The target is histone deacetylase complex subunit SAP18, from Protostomia.

Target sequence: MASGALESMIVEEKPEPEKPVDREKTCPLLLRVFCSTGRHHNVMEYSRGNVPANELQIYTWMDATLREITSLVKDVNPEAKRKGTYFDFALVFPDMRNAGYRMREIGTTCSGQKGADDGKTLSQCRFCIGDYMDISITPPKQAMPLRRNRRPY

Starting binder sequence: GLSPKEKEKGKKKLIKELKKLGKKLKEVSPDPKEAEKVFNKLIKLVENGKIEEAKELLEKMYNKAAMDEEIHIVIEEMFELIKFLRLLLQAN

Modelled complex:
Amino acid sequence: MASGALESMIVEEKPEPEKPVDREKTCPLLLRVFCSTGRHHNVMEYSRGNVPANELQIYTWMDATLREITSLVKDVNPEAKRKGTYFDFALVFPDMRNAGYRMREIGTTCSGQKGADDGKTLSQCRFCIGDYMDISITPPKQAMPLRRNRRPY
Amino acid sequence: GLSPKEKEKGKKKLIKELKKLGKKLKEVSPDPKEAEKVFNKLIKLVENGKIEEAKELLEKMYNKAAMDEEIHIVIEEMFELIKFLRLLLQAN
């Protein structure tokens, strides 16, 4: 049996190294963000010319991290500031199959805790201008003792 | 696999949508004449199948708009149409 190392390993798709961003010399990009409680929006709500309600517009750069975006969302959404609140990030972009849109999860952060995805940048998530960002925000359950019929036993 | 006839029909539909965005661009631009001139260049590139050049022109338009969110939204929607068009042309 011949060694197969020579033939299979030639494919080099090694991505180019991430370029450093000089924020003082780089035009910022408009990041369009759509938040929902406890779940992502249905991808069918995205179509050409249509997006979910309550768009949050953030000017940022390709080196922005999920932690940085989390902080910006918390500035405009006080409910999101509670410790233990989870932020599940997804990108929404055109997909070939049905001339529609596809949603791809890119990572998760949590208020008050460090996490493995905190340092992921938009560039590392393969964000492209024109993509939407959909964030599912899940508050901790202990912060909602408003109804007795909602208590598990 | 789309047939050539289906690809041409889809291309015409996407170009029609792109022209609607061109009207929006002129409405939100502080210089409608320049917006029209640049858009006419864009549409010609798209009609001639020069999708990568169209993307490059859109990037220049985007950067020139500084932080004008109304213009950026229109241009981002144009980026979406260009991405759909590229996908359509590569369907075979």
């Amino acid at each position: 049996m011949a060694s197969g190392a020579l033939e299979s390993m030639i494919v080099e798709e090694k991505p180019e190294p991430e370029k450093p961003v000089d924020r003082e010399k780089t035009c910022p990009l408009l990041l369009r963000v759509f938040c929902s409680t406890g779940r992502h929006h249905n991808v069918m709500e995205y179509s050409r010319g249509n997006v979910p309600a309550n768009e949050l517009q953030i000017y940022t750069w390709m080196d922005a991290t999920l932690r940085e975006i989390t902080s910006l969302v918390k500035d405009v959404n006080p409910e999101a500031k509670r410790k233990g609140t989870y932020f599940d990030f997804a990108l929404v972009f055109p997909d070939m199959r049905n001339a529609g849109y596809r949603m791809r999860e890119i990572g998760t952060t949590c208020s008050g805790q460090k996490g493995a995805d905190d340092g992921k940048t938009l560039s590392q998530c393969r964000f492209c201008i024109g993509d939407y960002m959909d964030i599912s925000i899940t508050p901790p359950k202990q912060a909602m003792p408003l109804r007795r019929n909602r208590r598990p036993y | 696999g789309l047939s050539p006839k289906e690809k041409e029909k889809g291309k015409k539909k996407l170009i029609k949508e792109l022209k609607k965005l061109g009207k929006k661009l002129k409405e939100v631009s502080p210089d409608p004449k320049e917006a029209e001139k640049v858009f006419n260049k864009l549409i010609k590139l798209v009609e001639n199948g020069k999708i990568e050049e169209a993307k490059e022109l859109l990037e220049k338009m985007y950067n020139k708009a500084a932080m004008d969110e109304e213009i950026h939204i229109v241009i981002e929607e144009m980026f979406e149409l260009i991405k759909f068009l590229r996908l359509l042309l590569q369907a075979n």

All structures and binding outcomes described here come from computation, and none has been measured.

## Variant 1: M67P

Binder Met67, in the loop before helix 4, rests against target Pro28 and Tyr59. With proline in its place, predicted binding is much weaker, and the starting design remains the parent. No reliable bound arrangement emerges, so the new contacts are unknown. Proline restricts the backbone and lacks methionine's reach, and either change could disturb this loop.

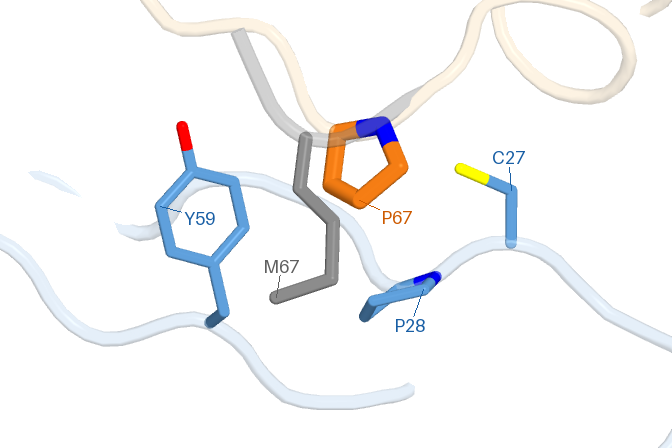
M67P is shown near target Cys27, Pro28 and Tyr59, with the old side chain gray, the new one orange and the target's residues blue. The close-ups each come from a single predicted structure, whose polar contacts are dashed; the description keeps to bonds found in a majority of the models.

## Variant 2: L14W + N63M

Leu14, in binder helix 1, only grazes target Arg48, while Asn63, in helix 3, lies against target Cys27. The pair is computed to be strongly unfavorable and is discarded. Again the binder cannot be placed with confidence. A bulky tryptophan might crowd the binder's own helices, but its effect cannot be separated from that of the methionine.

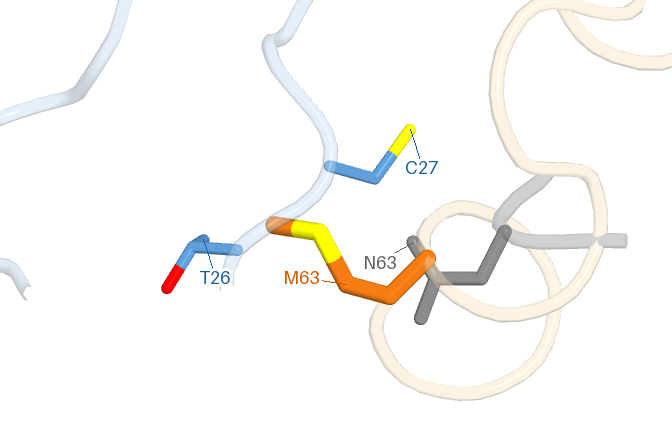
N63M is shown beside target Thr26 and Cys27.

## Variant 3: E76A

Glu76, in binder helix 4, packs against target Leu30, Ile129 and Gly130. Predicted affinity increases greatly with alanine, and this variant becomes the parent. Ala76 only brushes Ile129 and Gly130, so added packing does not explain the gain. More likely, a carboxylate is costly here because it must shed water against a largely nonpolar patch without a compensating charge.

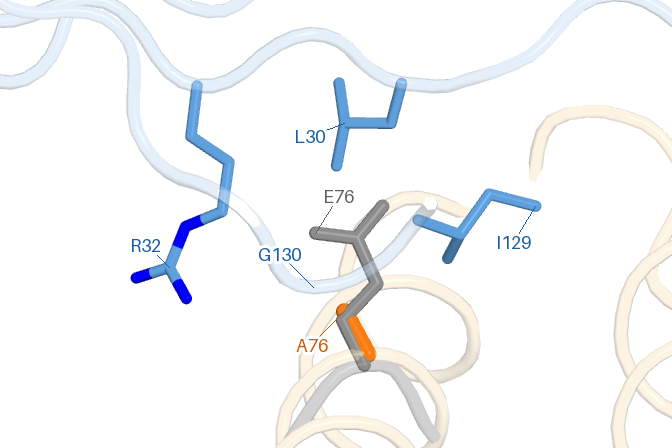
E76A is shown with target Leu30, Arg32, Ile129 and Gly130.

## Variant 4: E69A + F79M

Both positions lie in binder helix 4. In the parent, Glu69 lightly touches target Leu30, Gln57 and Tyr59, and Phe79 sits against target Ile129. The variant outperforms the parent in silico, and both mutations are carried forward.

Ala69 hydrogen-bonds to Tyr59 through its backbone, and Met79 keeps the Ile129 contact. Binder Lys83 and Phe84 now reach target Met96, and binder Lys13 no longer sits close to the like charge of target Arg48. However, binder Glu77 loses a salt bridge to target Arg32, and binder Glu80 leaves target Tyr101. The helix may settle more comfortably overall, though neither mutation can be credited alone.

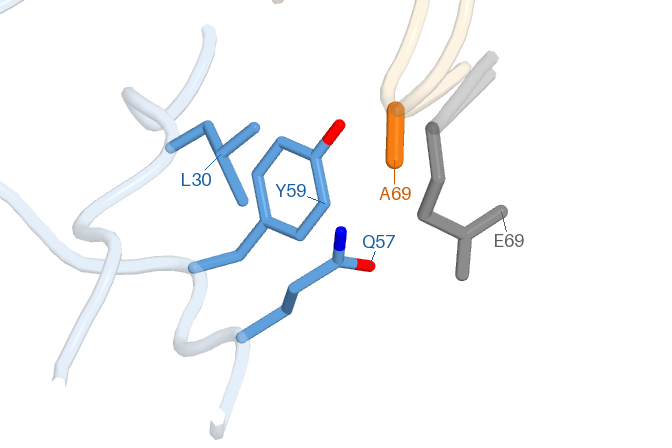
E69A is shown near target Leu30, Gln57 and Tyr59.

## Variant 5: Y62F

Tyr62, in binder helix 3, packs against target Leu29 and Ile129 and hydrogen-bonds to the backbone of target Leu30. Removing its hydroxyl is predicted to impair binding severely, so the parent is kept.

Phe62 still touches Leu29, Leu30 and Ile129 but cannot make the hydrogen bond. Binder Ile73 also loses contact with target Leu30 and Arg32, and new polar contacts elsewhere do not compensate. The hydroxyl probably fixes the ring's position while satisfying a backbone group on the target's strand.

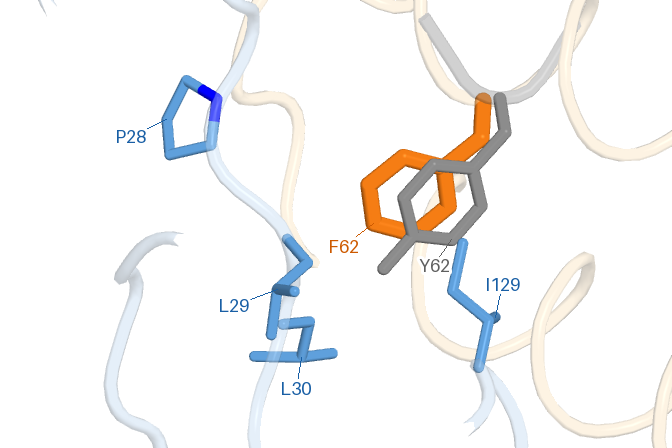
Y62F is shown among target Pro28, Leu29, Leu30 and Ile129.

## Variant 6: Y62A + H72F + L81V

Binder Tyr62 supplies the packing and backbone hydrogen bond just described. In helix 4, His72 contacts target Leu30 and Tyr59, hydrogen-bonding to the latter, and Leu81 grazes target Arg48. Predicted affinity decreases sharply, and the variant is set aside.

The binder shifts on the target. Ala62 scarcely reaches Ile129, Val81 has no lasting contact, and Phe72 lies against Leu29, Leu30 and Ile129 without the bond to Tyr59. As in variant 5, nonpolar contact seems a poor substitute for directional hydrogen bonds here, although the mutations' separate effects are unknown.

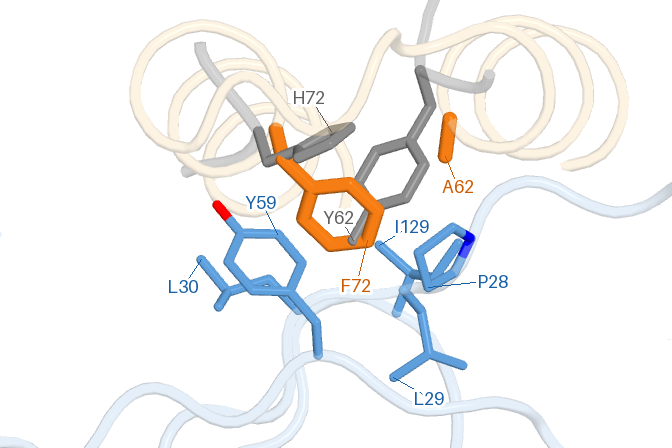
H72F and Y62A are shown with target Pro28, Leu29, Leu30, Tyr59 and Ile129.

## Variant 7: E59Q

Binder Glu59, in helix 3, makes no consistent contact with the target. With glutamine, predicted binding is essentially unchanged, and the parent stays. Gln59 just reaches target Ile129, a contact apparently too marginal to matter on its own.

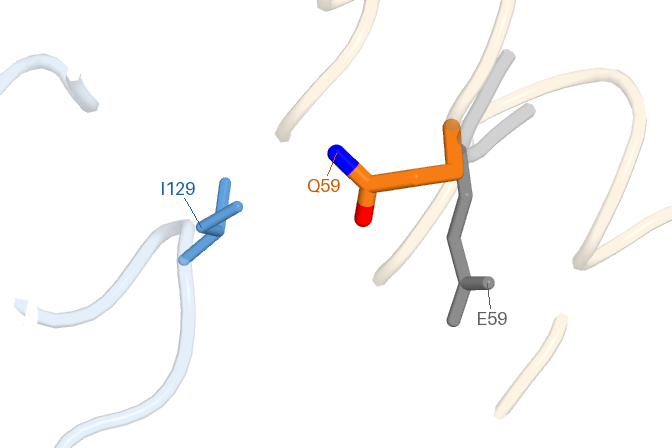
E59Q is shown near target Ile129.

## Variant 8: E59Q + A76Q + E80Q

In the parent, binder Glu59 is clear of the target, Ala76 brushes target Ile129 and Gly130, and Glu80, in helix 4, rests on target Pro94. Together the glutamines are predicted to improve binding, and this variant becomes the parent.

Gln59 again grazes Ile129, while Gln76 packs against Ile129 and Gly130. Gln80 contacts Pro94 and also target Tyr101 and Tyr132, hydrogen-bonding to both tyrosines and to the Gly130 backbone. Binder Glu17 forms a salt bridge with target Arg48, while binder Lys83 and Phe84 leave target Met96.

An amide can donate a hydrogen bond as well as accept one, which may explain the richer network at position 80. The fit of Gln76 suggests that the original glutamate's drawback was charge rather than size. Since E59Q alone was neutral, the gain probably comes from positions 76 and 80, in unknown shares.

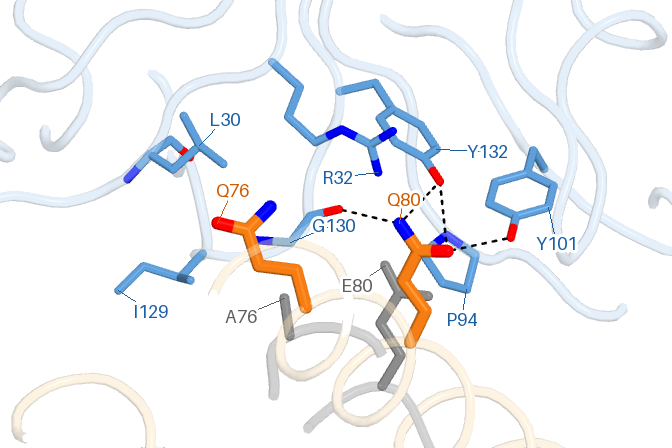
E80Q and A76Q are shown with target Pro94, Tyr101, Ile129, Gly130 and Tyr132.

## Variant 9: K83R + Q90D

Binder Lys83, in helix 4, lies against target Pro94, whereas Gln90, near the end of that helix, has no steady partner on the target. The pair is computed to be neutral and is not adopted. Arg83 keeps the Pro94 contact and adds a salt bridge to target Asp131, while Asp90 stays uninvolved. The cost of pulling charged groups from water may cancel the bridge's benefit.

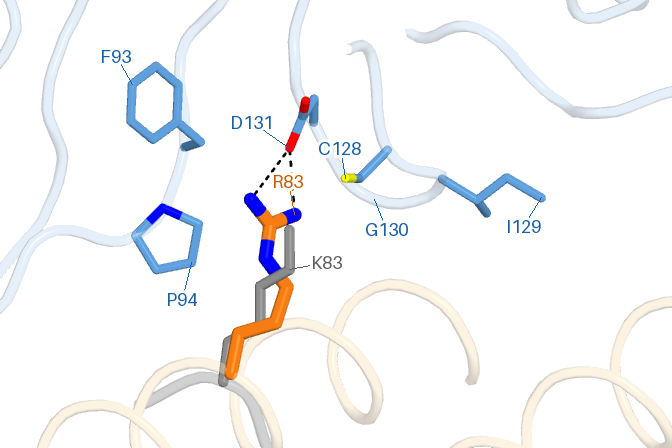
K83R is shown near target Pro94 and Asp131.

## Variant 10: E17Q + Q59E + F84Y

Glu17, in binder helix 1, packs against target Arg48 and forms a salt bridge with it. Binder Gln59 grazes target Ile129, and Phe84, in helix 4, nestles among target Arg48, Pro94, Gly100 and Tyr101. This variant underperforms the parent in silico by a wide margin and is dropped.

Gln17 retains only a hydrogen bond to Arg48, and Glu59 loses touch with the target. Tyr84 lies against Pro94, Met96 and Ala99, away from Arg48, Gly100 and Tyr101. Position 59 mattered little in variant 7, so the lost charge pair, the displaced ring or both are the likelier causes.

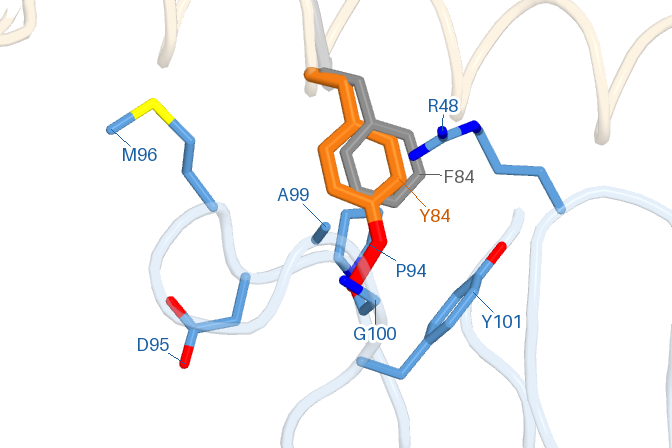
F84Y is shown with target Arg48, Pro94, Met96, Ala99, Gly100 and Tyr101.

## Variant 11: I73R + E77D + F84A

Along binder helix 4, Ile73 packs against target Leu30 and Arg32, Glu77 lightly touches Arg32, and Phe84 occupies its site between target Arg48, Pro94, Gly100 and Tyr101. Predicted binding is far weaker, and the parent is retained.

Arg73 keeps the packing and gains a salt bridge to target Glu55, but brings positive charge close to Arg32. Asp77 grazes Arg32 and Arg48, and Ala84 touches only target Met96. The binder shifts, moving its Tyr62 from target Leu29 and Ile129 to Cys27 and Pro28. Charge repulsion and the missing aromatic ring could both contribute.

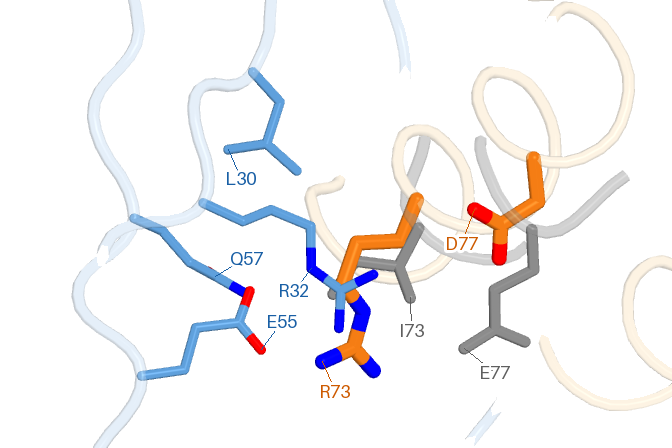
I73R and E77D are shown near target Leu30, Arg32, Glu55 and Gln57.

## Variant 12: K83R

Binder Lys83, which rests on target Pro94, is now mutated alone. Predicted affinity holds steady, and the parent is unchanged. Arg83 again touches Pro94 and pairs with target Asp131. This suggests that Q90D was not masking a benefit in variant 9, and that an added salt bridge need not strengthen predicted binding.

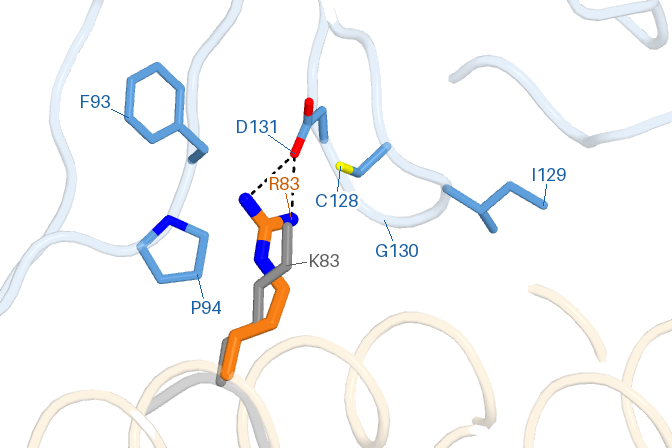
K83R is shown beside target Pro94, Gly130 and Asp131.

## Variant 13: E47D

Glu47 lies in binder helix 2 and has no persistent target contact. The mutation makes no appreciable difference in silico and is not kept. Asp47 is likewise away from the interface, where shortening a side chain while preserving its charge should matter little.

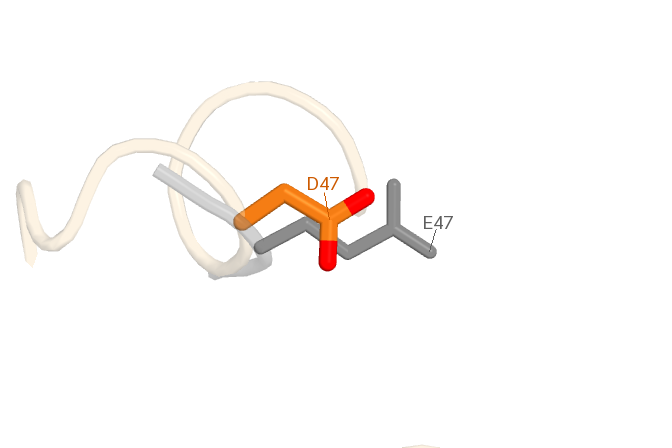
E47D is shown with no target residue close enough to be drawn.

## Variant 14: K64A + K83R

Binder Lys64, in helix 3, does not engage the target, and Lys83 contacts target Pro94. Predicted binding stays about level, so the parent stands. Ala64 makes no lasting contact, and Arg83 repeats its interactions with Pro94 and target Asp131. Because K83R alone was neutral, the charge at position 64 appears dispensable.

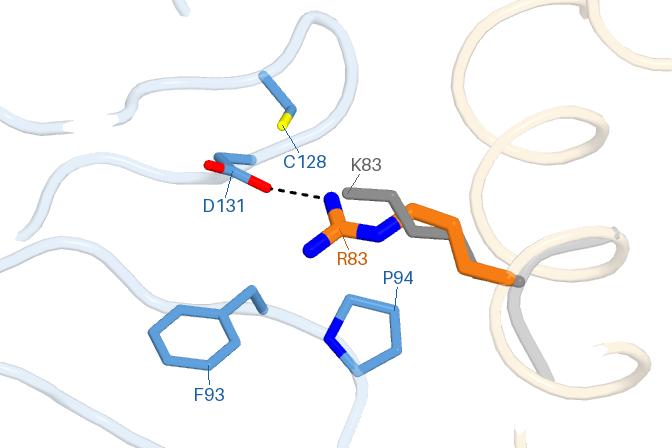
K83R is shown with target Phe93, Pro94, Cys128 and Asp131.

## Variant 15: M67L + L87V

Binder Met67 lies against target Pro28 and Tyr59, while Leu87, in helix 4, spans target Pro94, Asp95 and Met96. The combination is computed to be unfavorable and is not carried forward.

Leu67 preserves the methionine's contacts, but Val87 reaches only Met96, and binder Phe84 picks up target Ala99. Valine is shorter than leucine and less suited to a helix, making position 87 the likelier source of the loss, though neither mutation was tried alone.

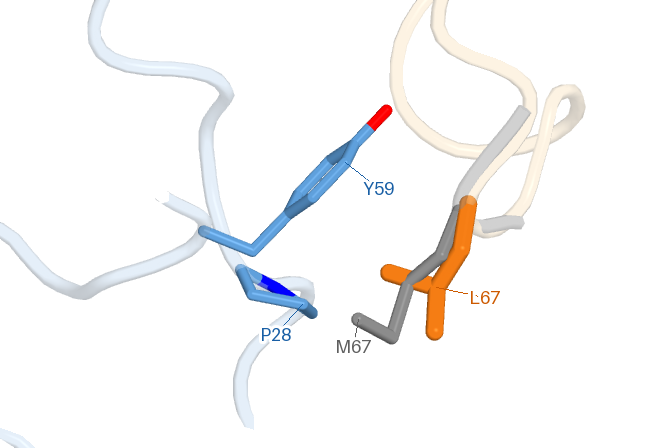
M67L is shown against target Pro28 and Tyr59.

## The resulting design

The best design overall is variant 8, which differs from the start by E59Q + E69A + E76Q + F79M + E80Q. Its interface is modelled with confidence, and its predicted binding is much stronger than that of the starting design.

Final binder sequence: GLSPKEKEKGKKKLIKELKKLGKKLKEVSPDPKEAEKVFNKLIKLVENGKIEEAKELLQKMYNKAAMDAEIHIVIQEMMQLIKFLRLLLQAN

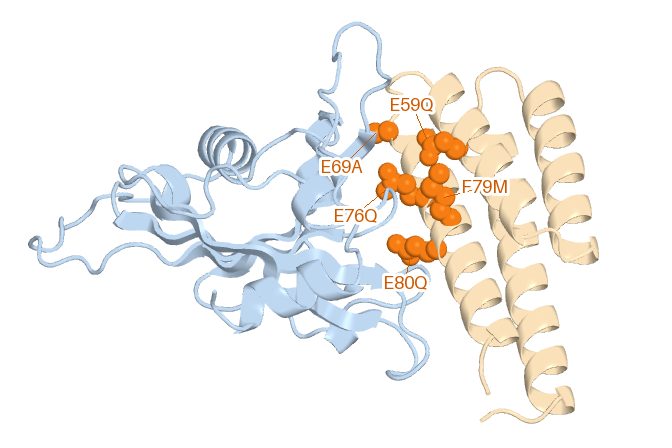
The whole final complex is shown with the target pale blue, the binder pale orange and the side chains that differ from the start as orange spheres.

## What SAP18 wants from a binder

The predictions favor an interface carried by binder helix 4, supported by helix 3 and the connecting loop. The clearest single-position lessons are to keep tyrosine at binder position 62, where it bonds to the target's Leu30 backbone, and to use an uncharged residue at 76, facing target Ile129 and Gly130.

Evidence from combined mutations favors Gln80 for hydrogen bonding to target Tyr101, Tyr132 and Gly130, His72 for bonding to target Tyr59, and acidic Glu17 opposite target Arg48. It also supports hydrophobic side chains at Ile73 against target Leu30, Met79 against target Ile129, and Phe84 and Leu87 around target Pro94, together with a small Ala69. Binder positions 47, 59, 64, 83 and 90 tolerate the changes tried.

The predictions argue against proline in place of binder Met67, glutamate at 76 and loss of the Tyr62 hydroxyl. More tentatively, they discourage positive charge beside target Arg32, replacing Phe84, shortening Leu87, and enlarging positions 14 and 63 together.